# Side-chain swaps in a minibinder against a Streptomyces response regulator

The target was a response regulator transcription factor from Streptomyces, possibly a single domain of the full protein. The binding site was mostly helical, with exposed nonpolar side chains bordered by polar and charged groups. The binder was an 86-residue minibinder.

Target sequence: MHTEDRPTPSWMAALAKVGRLTAREQEVFLLLADGPTNGEIAERLFITERTVRAHVVSILAKLGLWSRLKACLAAAAYTQTTTPTLAEAG

Starting binder: SLSKKEKKKLLKRYIKIMSKFLERFLKENPGKLTYKEKKKLFPKFIKSEGPDFKAYFKEFLLQIGISEEKIINLLFYYADKNKKKQ

Structure prediction before any mutation:
Amino acid sequence: MHTEDRPTPSWMAALAKVGRLTAREQEVFLLLADGPTNGEIAERLFITERTVRAHVVSILAKLGLWSRLKACLAAAAYTQTTTPTLAEAG
Amino acid sequence: SLSKKEKKKLLKRYIKIMSKFLERFLKENPGKLTYKEKKKLFPKFIKSEGPDFKAYFKEFLLQIGISEEKIINLLFYYADKNKKKQ
């Protein structure tokens, strides 16, 4: 708040929008942090690869991102800056 | 803002992810390429990731404090290493 005129980096601006994701989209987004395939995500979440792809498209649109690579990098930054230890929910 | 330790950890994660994507991009451009020729492809790789990725990448480099040349060399090194792992 003492730096009100400092421009927000574009990758940080995307992270501020994570709250716009649905719960399922957030699950997909967090998994992107390791650069997985759609098949790996589909197996982990018990959904089809087509459904994963649809979630990724929605995540990109909501976060203002243009590519899966950018989404993966954003997820890596998000999990790093929120000091995540992956939840032990199994 | 990230600590120096957190920046280094994030850089390692970025290199791992980006080198996977660079490897895929290079497979779609077959042929034996010298290092000099590979460096010419890097801007095309960045452009293939969307209209604003170049700016995103440069902002990330500034936040981490690594030169573009150094990161490009690391990315190609790990992309080649990933190829041999297969």

All structures and outcomes described here were computed, and none was measured in an assay.

In the starting model, the binder's helices 1 and 3 lay against the target segment from Arg68 to Gln80. Binder Tyr14, Ile17, Met18, Phe53 and Tyr56 gathered around target Leu73, while helix 3 also reached target Ser10 and Trp11. Each trial made one or more swaps in the current lead, the best design up to that point, and was compared with it.

## Trial 1: Phe53His + Glu59Asp

Binder Phe53 rested on target Leu69, Lys70 and Leu73, and binder Glu59 touched target Ser10 and hydrogen-bonded to its side chain and backbone. With both swaps, predicted affinity was much lower, and the starting design remained the lead.

The variant could not be placed on the target with confidence. Histidine may have been too polar for the leucines, or aspartate too short to reach Ser10, but the two effects could not be separated.

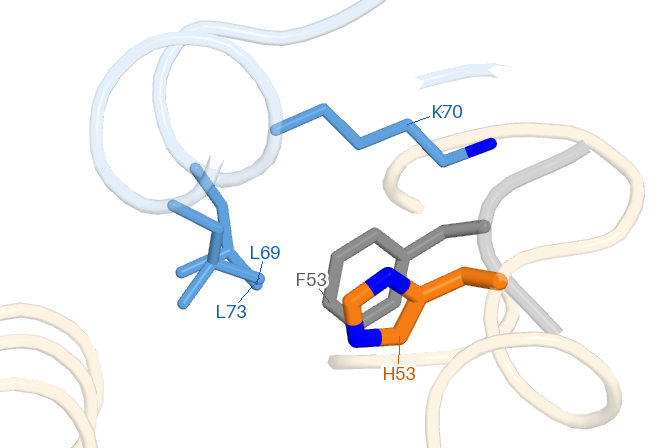
Phe53His is shown with target Leu69, Lys70 and Leu73, the old side chain in gray, the new one in orange and target residues in blue. In every panel, a dashed line is a polar contact in that particular model; some don't hold up in repeat predictions, and the text doesn't count them.

## Trial 2: Glu59Tyr

The binder glutamate that hydrogen-bonded to target Ser10 became tyrosine. Predicted binding was essentially unchanged, and the swap was not kept.

Tyr59 lay against target Arg6 instead. Elsewhere, contacts were traded: binder Tyr14 gained a hydrogen bond to target Trp11, while binder Tyr56 lost touch with target Leu73. The glutamate's bonds to Ser10 were apparently replaceable.

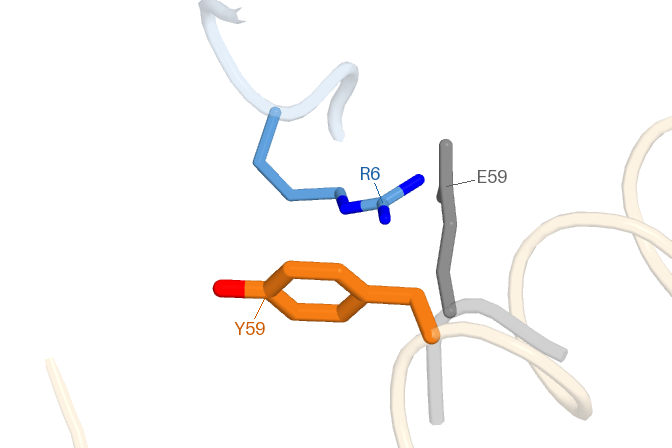
Glu59Tyr is shown near target Arg6, with the old binder laid onto the new pose.

## Trial 3: Tyr14Val

Tyr14, in binder helix 1, sat against target Leu73. The valine variant ranked higher and became the current lead.

Val14 still touched Leu73, but helix 3 made new contacts. Binder Tyr56 reached target Leu65 and hydrogen-bonded to the backbone of Lys70, and binder Phe60 met target Trp11. Binder Arg13 lost its hydrogen bond to the backbone of target Ala76. The smaller side chain probably preserved nonpolar contact while letting its neighbors settle against the target.

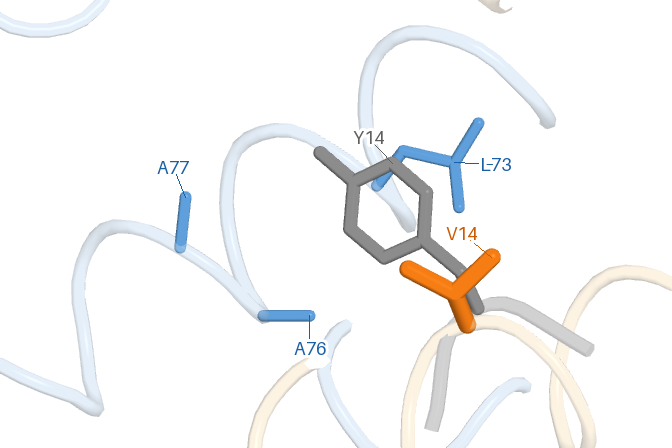
Tyr14Val is shown with target Leu73, Ala76 and Ala77.

## Trial 4: Leu10His

Binder Leu10, also in helix 1, contacted target Ala76, Ala77 and Gln80. Histidine left predicted affinity about level, so leucine stayed.

His10 kept Ala77 and Gln80 but not Ala76. Binder Lys9 also lost contact with target Gln80, and binder Arg13 lost its hydrogen bond to target Thr79. This end of the interface seemed to tolerate a more polar side chain and some loosening.

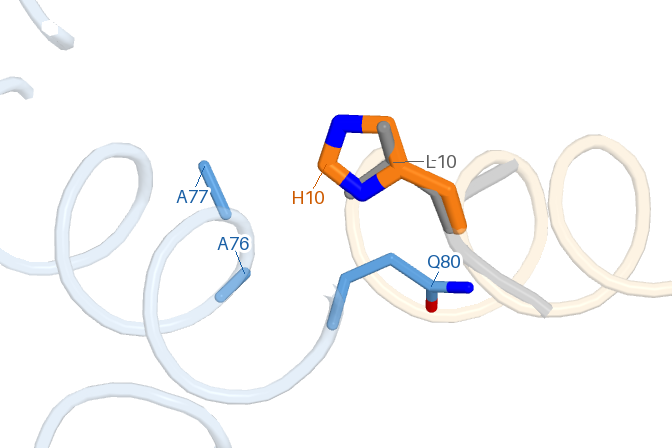
Leu10His is shown with target Ala76, Ala77 and Gln80.

## Trial 5: Phe21Ala

The ring of binder Phe21 covered target Arg68, Leu69 and Cys72. Cutting it back to alanine made little difference to predicted binding, and the lead was retained.

Ala21 touched only Leu69. New contacts, from binder Phe57 to target Leu73 and from binder Gln63 to target Met12, may have offset the loss. A large side chain in the interface was not necessarily an essential one.

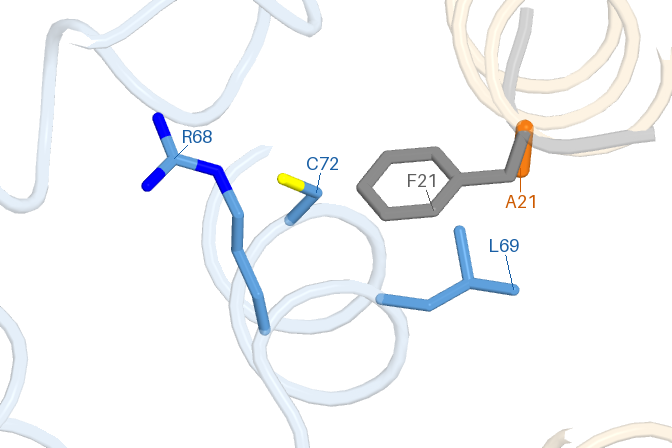
Phe21Ala is shown with target Arg68, Leu69 and Cys72.

## Trial 6: Pro51Glu + Phe53Leu

Binder Pro51, in a loop, had no lasting contact with the target, whereas Phe53 lay on target Leu69, Lys70 and Leu73. The variant ranked about even with the lead and was set aside.

Glu51 likewise stayed clear of the target. Leu53 kept Leu69 and Lys70 but no longer reached Leu73, suggesting that a nonpolar side chain could serve here without an aromatic ring.

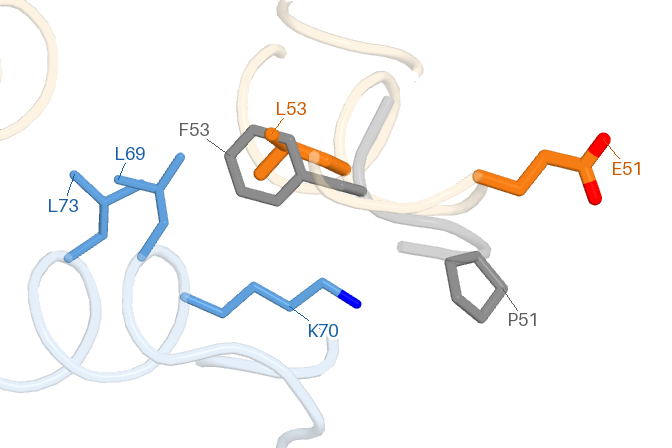
Phe53Leu, made together with Pro51Glu, is shown with target Leu69, Lys70 and Leu73.

## Trial 7: Phe21Leu + Glu59Leu

In the current lead, binder Phe21 contacted target Arg68, Leu69 and Cys72, while Glu59 touched target Pro9 and hydrogen-bonded to the backbone of Ser10. Predicted binding was sharply reduced, and neither swap was kept.

No reliable bound arrangement emerged. The earlier tolerance of alanine at 21 cast some suspicion on Leu59, whose side chain cannot form hydrogen bonds. However, neither leucine was tried alone, so the cause remained open.

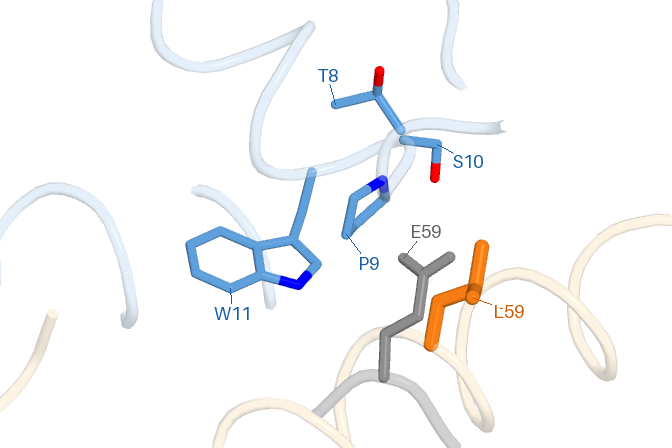
Glu59Leu is shown with target Thr8, Pro9, Ser10 and Trp11.

## Trial 8: Phe60Gln

Phe60, in binder helix 3, lay against target Trp11, Leu73 and Ala77. With glutamine there, the design ranked far lower and was discarded.

The model no longer settled on a convincing complex. This single swap pointed directly to Phe60: a flexible, polar amide was probably a poor substitute for a broad ring between tryptophan and leucine.

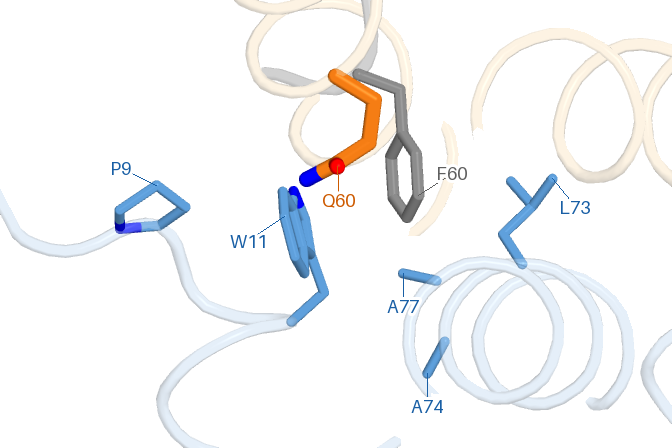
Phe60Gln is shown with target Trp11, Leu73 and Ala77, the variant laid onto the earlier design's pose.

## Trial 9: Lys9Leu + Glu59Ser

Binder Lys9 leaned on target Gln80, and binder Glu59 contacted target Pro9 and the backbone of Ser10. Predicted affinity was higher, and both swaps entered the current lead.

Leu9 still touched Gln80. Ser59 kept Pro9 and formed a hydrogen bond to Trp11 in place of the one to Ser10. A short hydroxyl side chain may have suited this edge of the site, although the gain belonged to the pair.

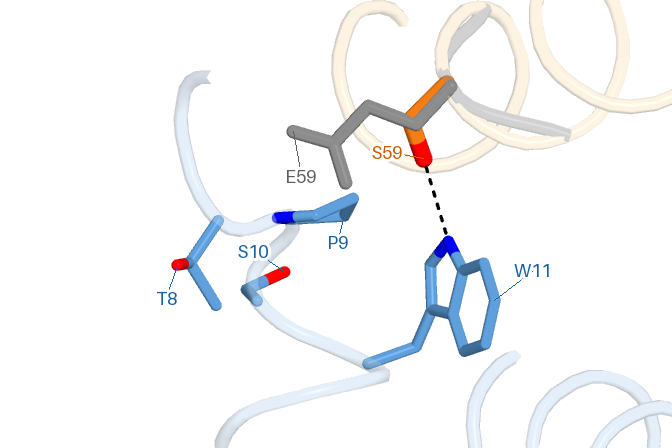
Glu59Ser is shown with target Thr8, Pro9, Ser10 and Trp11.

## Trial 10: Lys16Arg + Phe60Gln

Binder Lys16 only grazed target Asp34 and Glu88, while Phe60 now rested on target Trp11 and Leu73. The pair greatly reduced predicted binding, and the lead stood.

Again, the binder's placement was uncertain. Phe60Gln had done the same by itself in trial 8, making it the likely cause. Arginine preserved the positive charge near the acidic residues but brought no rescue.

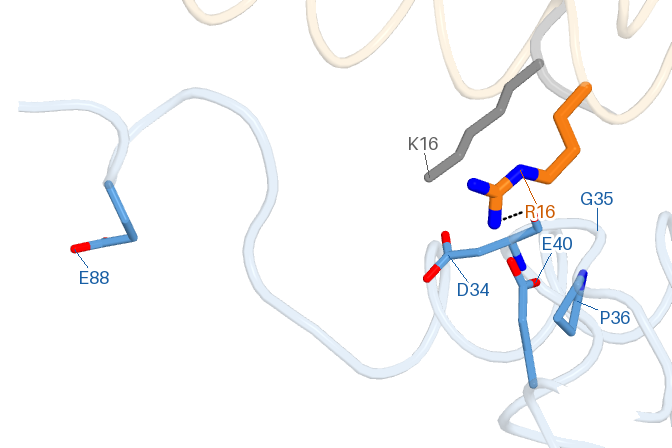
Lys16Arg is shown with target Asp34, Gly35 and Glu88.

## Trial 11: Val14Ser

Binder Val14 made nonpolar contact with target Leu73. The serine variant ranked lower, so valine was retained.

Ser14 scarcely reached Leu73, and binder Met18 lost target Leu69. A salt bridge from binder Asp52 to target Lys70 and a contact from Phe60 to target Ala77 did not compensate. Position 14 appeared to need a balance, with tyrosine too bulky and serine too small or too polar.

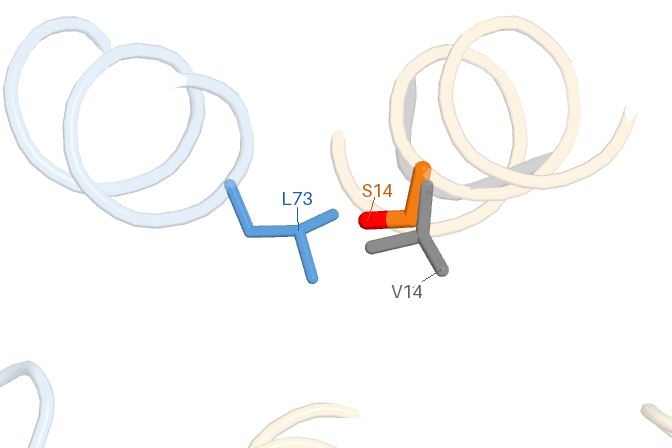
Val14Ser is shown with target Leu73.

## Trial 12: Val14Ser + Asn82Glu

The swap at Val14, against target Leu73, was combined with one at Asn82, which lay in binder helix 4 with no persistent target contact. Predicted affinity was again lower than the lead's, and the pair was dropped.

Ser14 only brushed Leu73, and Glu82 stayed out of the interface. The resemblance to trial 11 suggested that serine accounted for the decline.

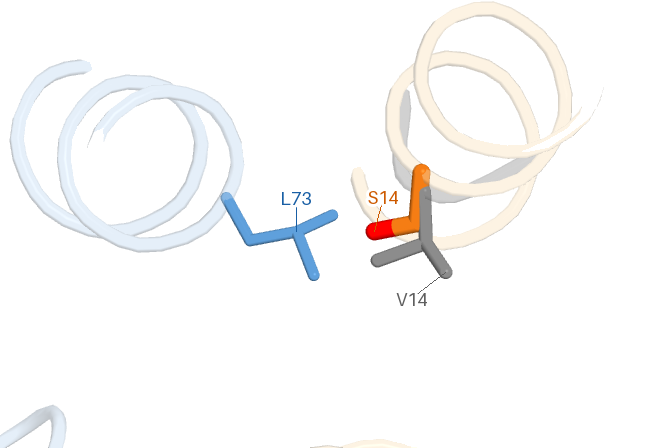
Val14Ser, from the variant also carrying Asn82Glu, is shown with target Leu73.

## Trial 13: Val14Ser + Asp52Glu

Binder Val14 contacted target Leu73, and binder Asp52 was only marginally in touch with target Lys70. This combination ranked far lower and was not carried forward.

The binder shifted on the target. Ser14 hardly met Leu73, and Glu52 lay against target Trp66. Binder Tyr56 lost target Leu65 and its hydrogen bond to the Lys70 backbone, while binder Arg13 exchanged its bond to target Thr79 for one to the Ala76 backbone. With the contact at 14 weakened, the longer acid may have encouraged a less favorable position.

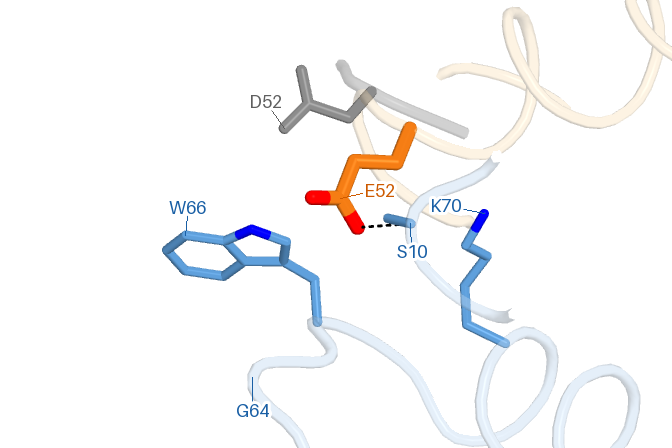
Asp52Glu is shown with target Trp66 and Lys70.

## Trial 14: Phe60Ala

This swap removed the binder ring that lay on target Trp11 and Leu73. Predicted affinity was much lower, and Phe60 stayed.

As with glutamine, no dependable binding position was found. Since alanine is nonpolar, glutamine's polarity could not be the whole explanation. The ring's size and shape probably mattered, for the interface and perhaps for the binder's own fold.

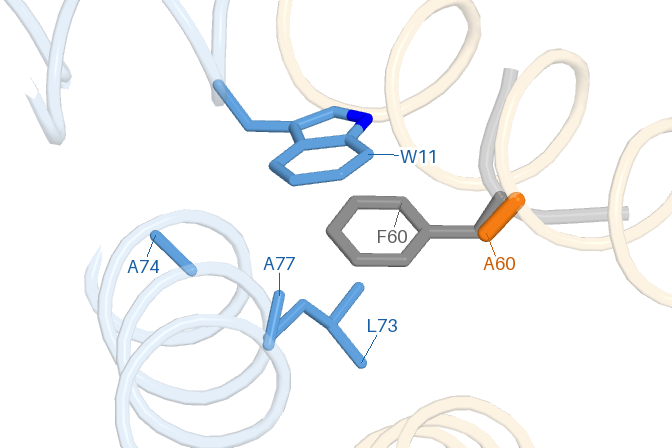
Phe60Ala is shown with target Trp11, Leu73 and Ala77, the variant laid onto the earlier design's pose.

## Trial 15: Leu9Lys + Phe53Ile

Binder Leu9 touched target Gln80, and Phe53 spanned target Leu69, Lys70 and Leu73. Predicted binding was about the same, so the lead did not change.

The restored Lys9 still met Gln80, and Ile53, like leucine before it, kept Leu69 and Lys70 without Leu73. The tolerance of lysine hinted that Ser59 had mattered more in trial 9, though the accompanying swap at 53 prevented a clean comparison.

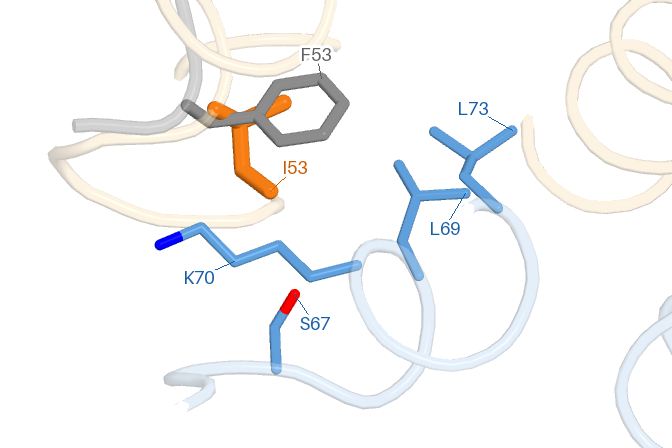
Phe53Ile is shown with target Leu69, Lys70 and Leu73.

## Trial 16: Leu2Met + Asp52Glu

Leu2, in a binder loop, made no regular target contact, and Asp52 just reached target Lys70. The variant ranked alongside the lead without replacing it.

Met2 remained away from the interface, while Glu52 formed a salt bridge with Lys70. Such pairs can yield little because both charges give up favorable interactions with water. Glu52 was tolerated with Val14 present, so the large drop in trial 13 probably arose from its combination with Ser14.

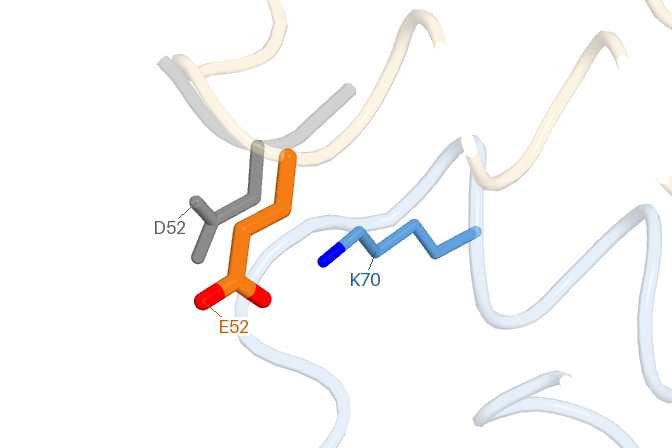
Asp52Glu is shown with target Lys70.

## Trial 17: Glu6Ser

Glu6, early in binder helix 1, had only glancing contact with target Gln80. Serine left predicted binding effectively unchanged and was not adopted.

Ser6 was similarly peripheral. Binder Arg13 traded its hydrogen bond to target Thr79 for one to the backbone of Ala33, suggesting that this flexible side chain had more than one acceptable partner.

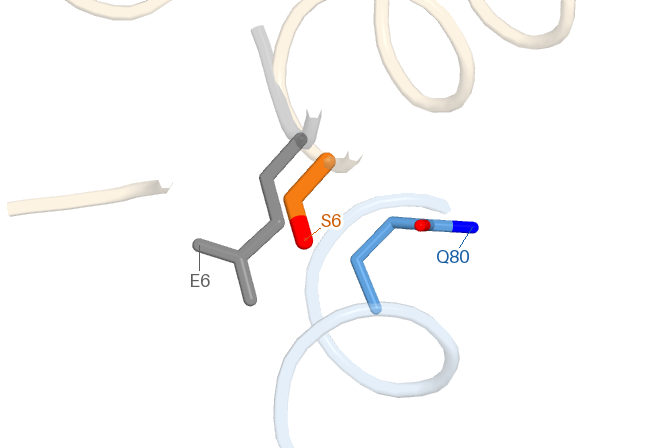
Glu6Ser is shown with target Gln80.

## The final design

The best design came from trial 9 and carried Lys9Leu + Tyr14Val + Glu59Ser. It ranked far higher than the starting binder, and its interface was predicted with confidence.

Final binder: SLSKKEKKLLLKRVIKIMSKFLERFLKENPGKLTYKEKKKLFPKFIKSEGPDFKAYFKSFLLQIGISEEKIINLLFYYADKNKKKQ

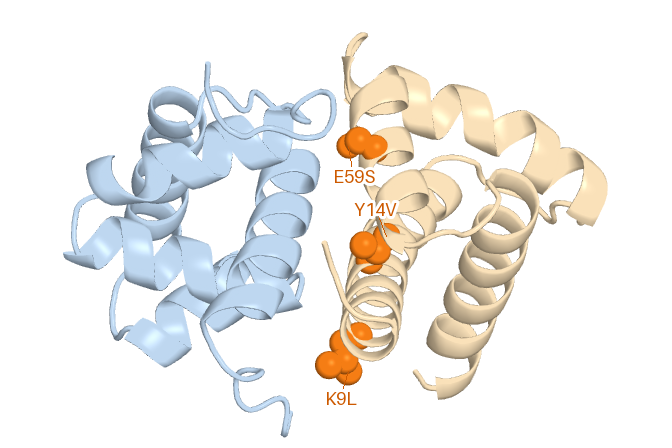
The final complex is shown with the target in pale blue, the binder in pale orange and the side chains that differ from the start as orange spheres.

## What this target wants from a binder

The predictions favored a closely fitted nonpolar surface over target Leu73, extending to Trp11 and Leu69. Binder position 60 was best left as phenylalanine, spanning Trp11 and Leu73. Position 14 favored a compact nonpolar side chain, with valine ahead of both tyrosine and serine. Position 53 accepted phenylalanine, leucine or isoleucine. Binder Ile17, Met18 and Tyr56 completed this surface, with Tyr56 also hydrogen-bonding to the target's Lys70 backbone, but none of them was varied.

The edges were more permissive. Binder positions 6, 9, 10 and 21 each tolerated a substitution, and a salt bridge from 52 to target Lys70 brought no evident predicted gain. Position 59 accommodated glutamate, tyrosine or serine, all capable of hydrogen bonding, and the best design used serine against target Trp11.

The predictions argued against alanine or glutamine at 60 and against serine at 14, especially alongside Glu52. Phe53His + Glu59Asp and Phe21Leu + Glu59Leu were also strongly disfavored, although only as pairs.